Interviewer: What is the target?

Designer: A bacterial gamma-glutamylcyclotransferase, possibly just one domain of it. The site combines helices and loops, with exposed leucines and aromatic rings among several arginines.

Interviewer: The target sequence is: MDPWFNKKFCDRCGKSLADGFSMSRFNTQALCHDCLEEERQHPDYQKAVDAELAALRSGNRNFEGIGWPGKNGRVK

The binder, a nanobody, starts as: QVQLVESGGGLVQPGGRLRLSCAASGFTSDLLYFQWYRQSPGTERELVAAIFIDDGETDYGDSVKGRFTISRDNAKTTVYLEMNSLKPEDTATYYCSALDDLYYYWGRGTQVTVSS

How should I read the results?

Designer: Every structure and outcome here is computed, and none has experimental confirmation. Numbering runs sequentially along each chain, without an antibody scheme. Each round changes the incumbent, the best design so far.

Interviewer: Round one pairs L32S with D54L. The binder's L32, in CDR1, packs on target L53, and D54, in CDR2, forms a salt bridge with target R57.

Designer: The pair is expected to reduce affinity, and the binder has no reliable placement. Losing either the hydrophobic contact or the charge pairing could be responsible.

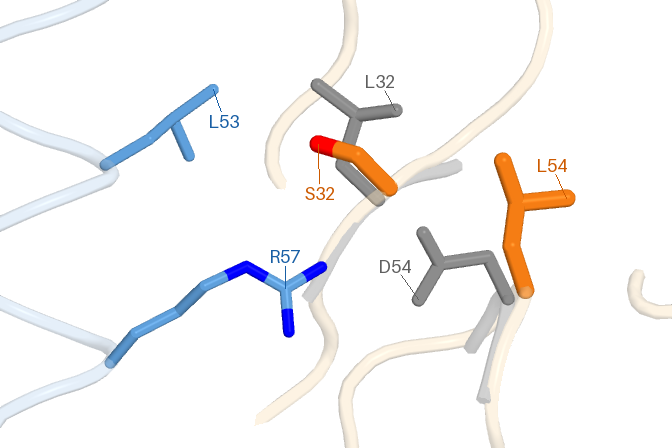
L32S and D54L near target L53 and R57, with old side chains gray, new ones orange and target residues blue. In every panel, a dashed line is a polar contact in that particular model; only those that persist from model to model count as bonds in the text.

Interviewer: What about Y104R? This CDR3 tyrosine touches target W4 and E52, hydrogen bonds to E52, and uses its backbone to bond to target S22.

Designer: It is computed to be unfavorable, leaving the pose uncertain. Arginine could in principle pair with E52, but probably cannot replace the ring's packing.

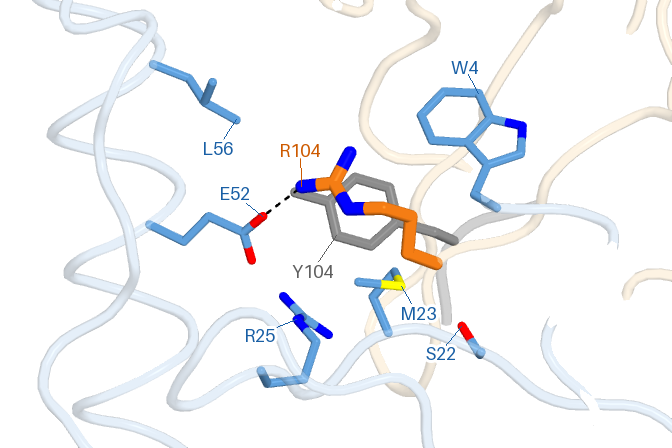
Y104R with target W4, S22, E52 and their neighbors.

Interviewer: Next is Y33W, in CDR1, where tyrosine rests against target L56.

Designer: It comes out behind in the prediction. No dependable pose emerges, so I can only suggest that tryptophan is too bulky there.

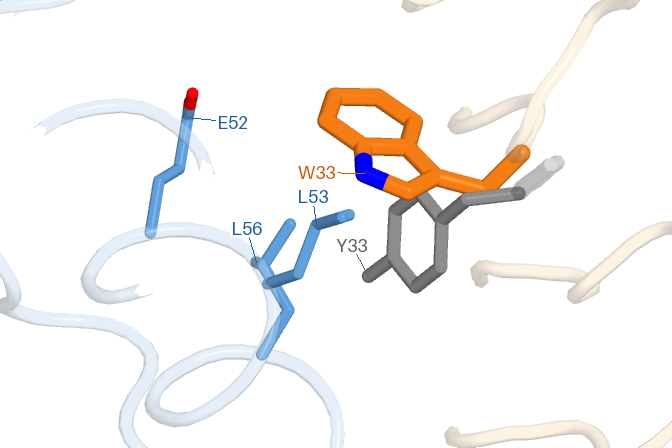
Y33W beside target E52, L53 and L56.

Interviewer: And Y103L? That CDR3 tyrosine lies against target S22 and L36.

Designer: Leucine is expected to reduce affinity, and the docking becomes doubtful. It is still hydrophobic, but may lack the ring's reach and flat face.

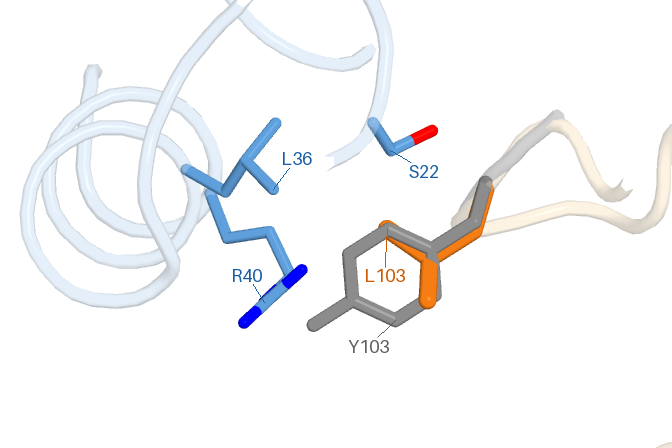
Y103L with target S22, L36 and R40.

Interviewer: What does L32I do, at the leucine touching target L53?

Designer: It is expected to enhance affinity and becomes the incumbent. Yet isoleucine only grazes L53, and the backbone of binder D101 loses its hydrogen bond to target Y45. The contacts don't explain the gain.

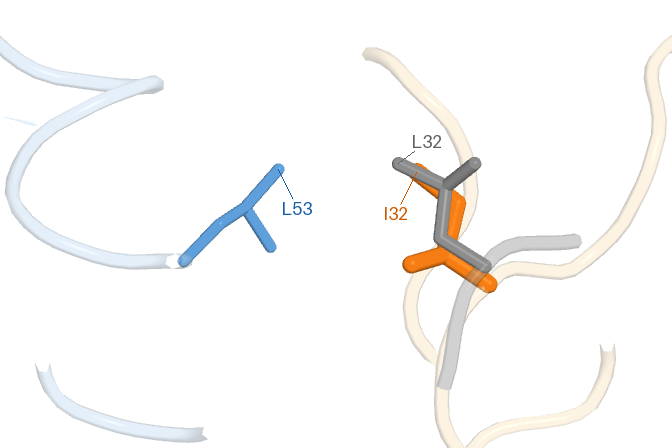
L32I beside target L53.

Interviewer: Now F52Y, in CDR2. The phenylalanine packs against target L56 and R57.

Designer: It comes out far behind in the prediction, without a credible pose. The only addition is a hydroxyl, which may crowd the contact or be buried without a partner.

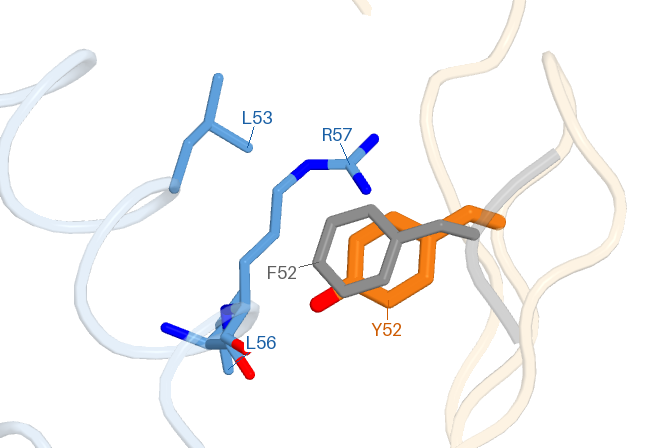
F52Y facing target L53, L56 and R57.

Interviewer: And F52H, at that same contact with target L56 and R57?

Designer: Histidine is computed to be strongly unfavorable, and the placement is again unresolved. Both replacements add polarity, suggesting that the leucine and the arginine's hydrocarbon stem suit a nonpolar ring.

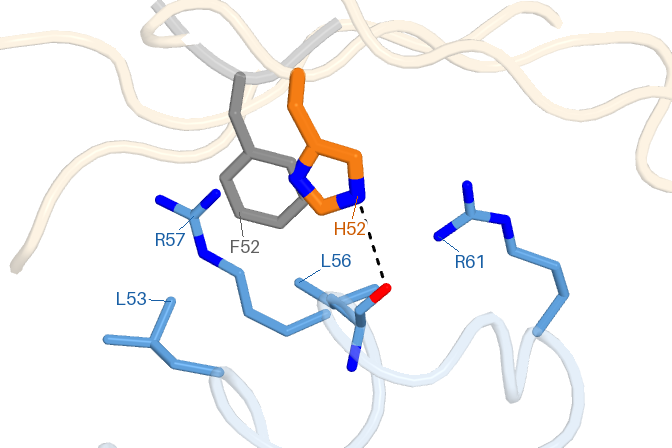
F52H with target L53, L56, R57 and R61.

Interviewer: What about L102A? This CDR3 leucine packs on target R40, and its backbone hydrogen bonds to target R25.

Designer: Predicted affinity is about unchanged, so leucine stays. Alanine merely brushes target R25, R40 and Y45, which suggests the leucine side chain contributes little.

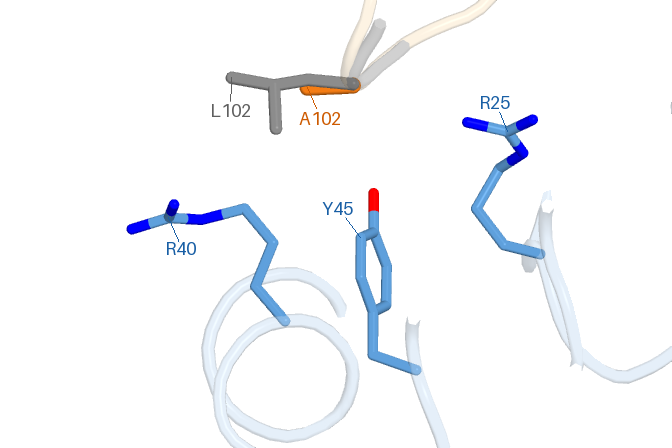
L102A near target R25, R40 and Y45.

Interviewer: Take Y103E with Y104L. In the incumbent, Y103 touches target S22 and L36, while Y104 hydrogen bonds to S22 and both packs on and bonds to target E52.

Designer: Together they are expected to reduce affinity sharply. The model cannot place the binder with confidence. Removing adjacent rings probably strips much of CDR3's packing, though I cannot divide the blame.

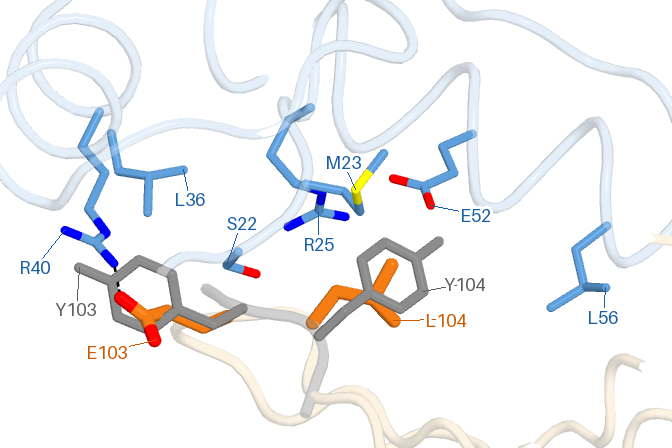
Y103E and Y104L with target S22, L36, R40, E52 and their neighbors.

Interviewer: How about F52V with D59G? F52 covers target L56 and R57, and D59, also in CDR2, forms a salt bridge with target R61.

Designer: The combination is computed to be highly unfavorable and yields no trustworthy arrangement. Valine is nonpolar but small, while glycine removes a charge and may loosen the backbone. Either could matter.

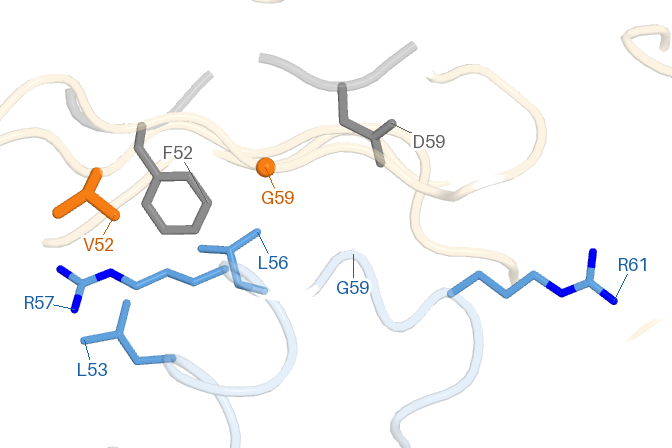
F52V and D59G near target L56, R57, R61 and their neighbors.

Interviewer: Then Y104W, replacing the tyrosine that packs on target E52 and hydrogen bonds to it and S22?

Designer: It comes out ahead in the prediction and is carried forward. Tryptophan keeps those contacts and also packs on target M23 and L56. Its larger ring probably covers more hydrophobic surface while still offering a hydrogen bond donor, a combination neither arginine nor leucine provides.

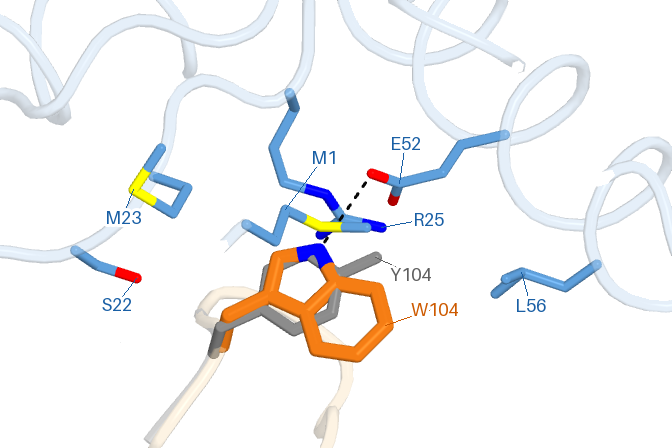
Y104W among target S22, M23, E52, L56 and their neighbors.

Interviewer: What of D101R, in CDR3? The aspartate's backbone hydrogen bonds to target R25.

Designer: It is computed to be roughly neutral and is not kept. The bond survives, probably because a backbone contact depends little on the side chain's charge.

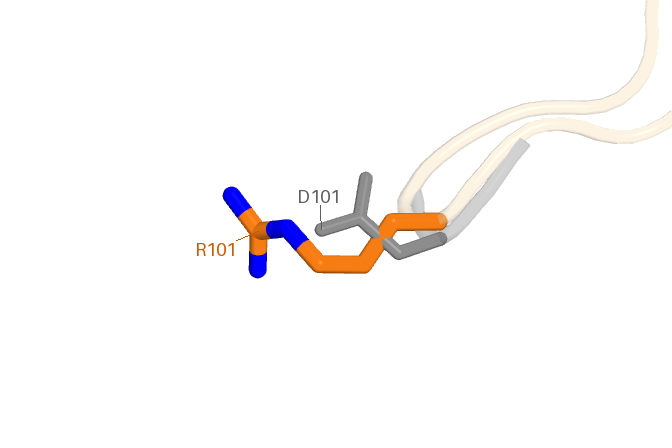
D101R, with no target residue close enough to be drawn.

Interviewer: Next, Y33L with E57Q. Binder Y33 touches target L56, and binder E57, in CDR2, forms a salt bridge with target R57.

Designer: The pair comes out about level in the prediction, so the incumbent stands. Leucine still packs on L56, and glutamine hydrogen bonds to R57, including its backbone. Binder W106 gains contact with target F21, while binder D101 loses its bond to target R25. These shifts may offset one another.

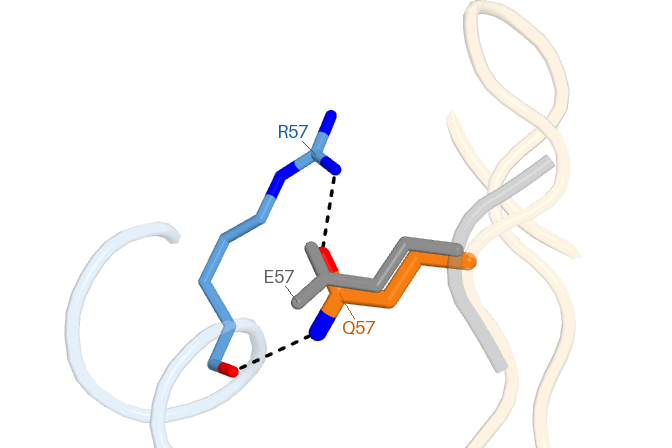
E57Q, one of the paired changes, beside target R57.

Interviewer: And D55K with W104L? D55, in CDR2, pairs with target R57. W104 packs on target M23, E52 and L56, and hydrogen bonds to S22 and E52.

Designer: They are expected to reduce affinity greatly, and no convincing pose remains. Lysine may repel R57, and leucine gives up both the broad ring and its donor. This round cannot separate the effects.

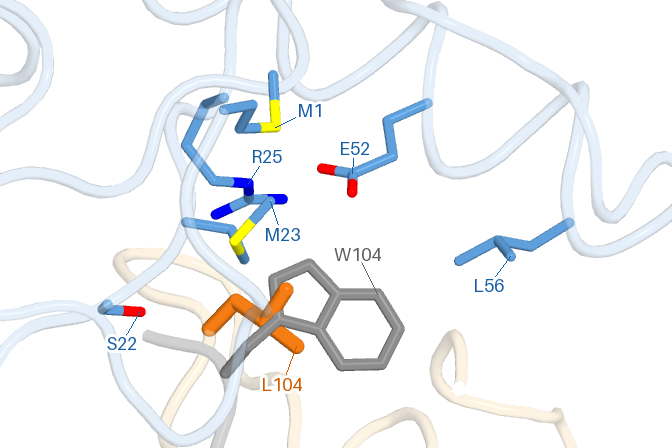
W104L, one of the paired changes, with target S22, M23, E52, L56 and their neighbors.

Interviewer: What about E57Q with L102Y? Binder E57 has its salt bridge to target R57, while L102 packs on target R40 and bonds through its backbone to target R25.

Designer: The pair is computed to be favorable, and both changes enter the incumbent. Glutamine again hydrogen bonds to R57 and its backbone. Y102 keeps the leucine's contacts and adds packing and a backbone hydrogen bond with target Y45. Binder Y103 also gains a hydrogen bond to R40. The ring plausibly reaches surface that leucine and alanine cannot, but neither change is tested alone, so they share the credit.

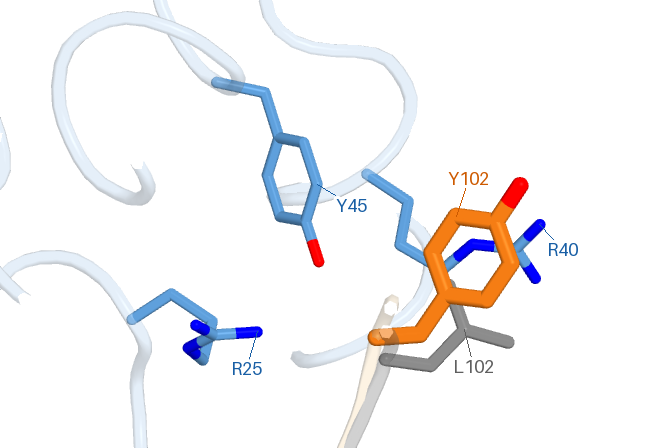
L102Y, one of the paired changes, with target R25, R40 and Y45.

Interviewer: Now I53M, at a CDR2 position with no steady target contact.

Designer: Expected affinity is essentially the same, and isoleucine stays. Methionine finds no lasting contact either, which probably explains the indifference.

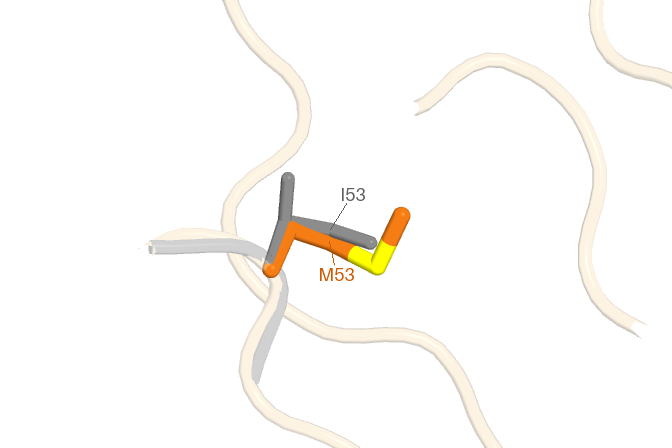
I53M, with no target residue near enough to show.

Interviewer: And T58I? That CDR2 threonine also lacks a persistent contact.

Designer: It comes out about even in the prediction and is set aside. Isoleucine doesn't engage the target, so its added hydrophobicity seems to go unused.

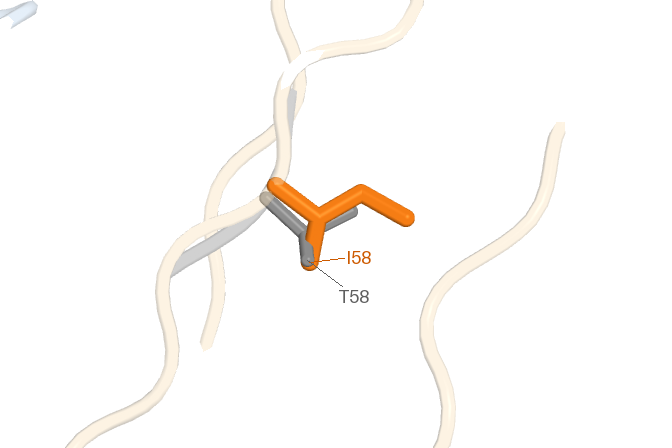
T58I, with no target residue within drawing range.

Interviewer: Which design is best overall?

Designer: The one carrying L32I, E57Q, L102Y and Y104W. It comes out far ahead of the start in the prediction, with a confidently modelled interface.

Its sequence is: QVQLVESGGGLVQPGGRLRLSCAASGFTSDLIYFQWYRQSPGTERELVAAIFIDDGQTDYGDSVKGRFTISRDNAKTTVYLEMNSLKPEDTATYYCSALDDYYWYWGRGTQVTVSS

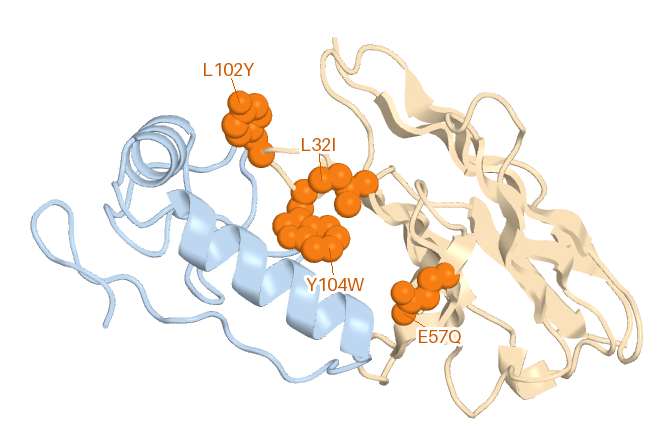
The final complex, with the target pale blue, the binder pale orange and the changed side chains as orange spheres.

Interviewer: So what does this target want from a binder?

Designer: The predictions favor an aromatic run in CDR3: tryptophan at 104 against target E52 and L56, tyrosine at 103 against target S22, L36 and R40, and, alongside binder Q57, tyrosine at 102 against target R40 and Y45. Backbone hydrogen bonds tie this loop to target S22, R25 and Y45.

In CDR2, they favor phenylalanine at 52 over target L56 and R57. Binder D54 and D55 pair with target R57, and D59 with target R61, though these aspartates are only ever changed alongside other residues. In CDR1, isoleucine is preferred at 32, for unclear reasons, and tyrosine or perhaps leucine suits 33.

They argue against polar rings at binder position 52, tryptophan at 33 and losing the rings at 103 or 104, and more tentatively against removing the CDR2 aspartates. The changes tried at 53, 58 and 101, where the side chains show no steady grip on the target, offer no predicted gain.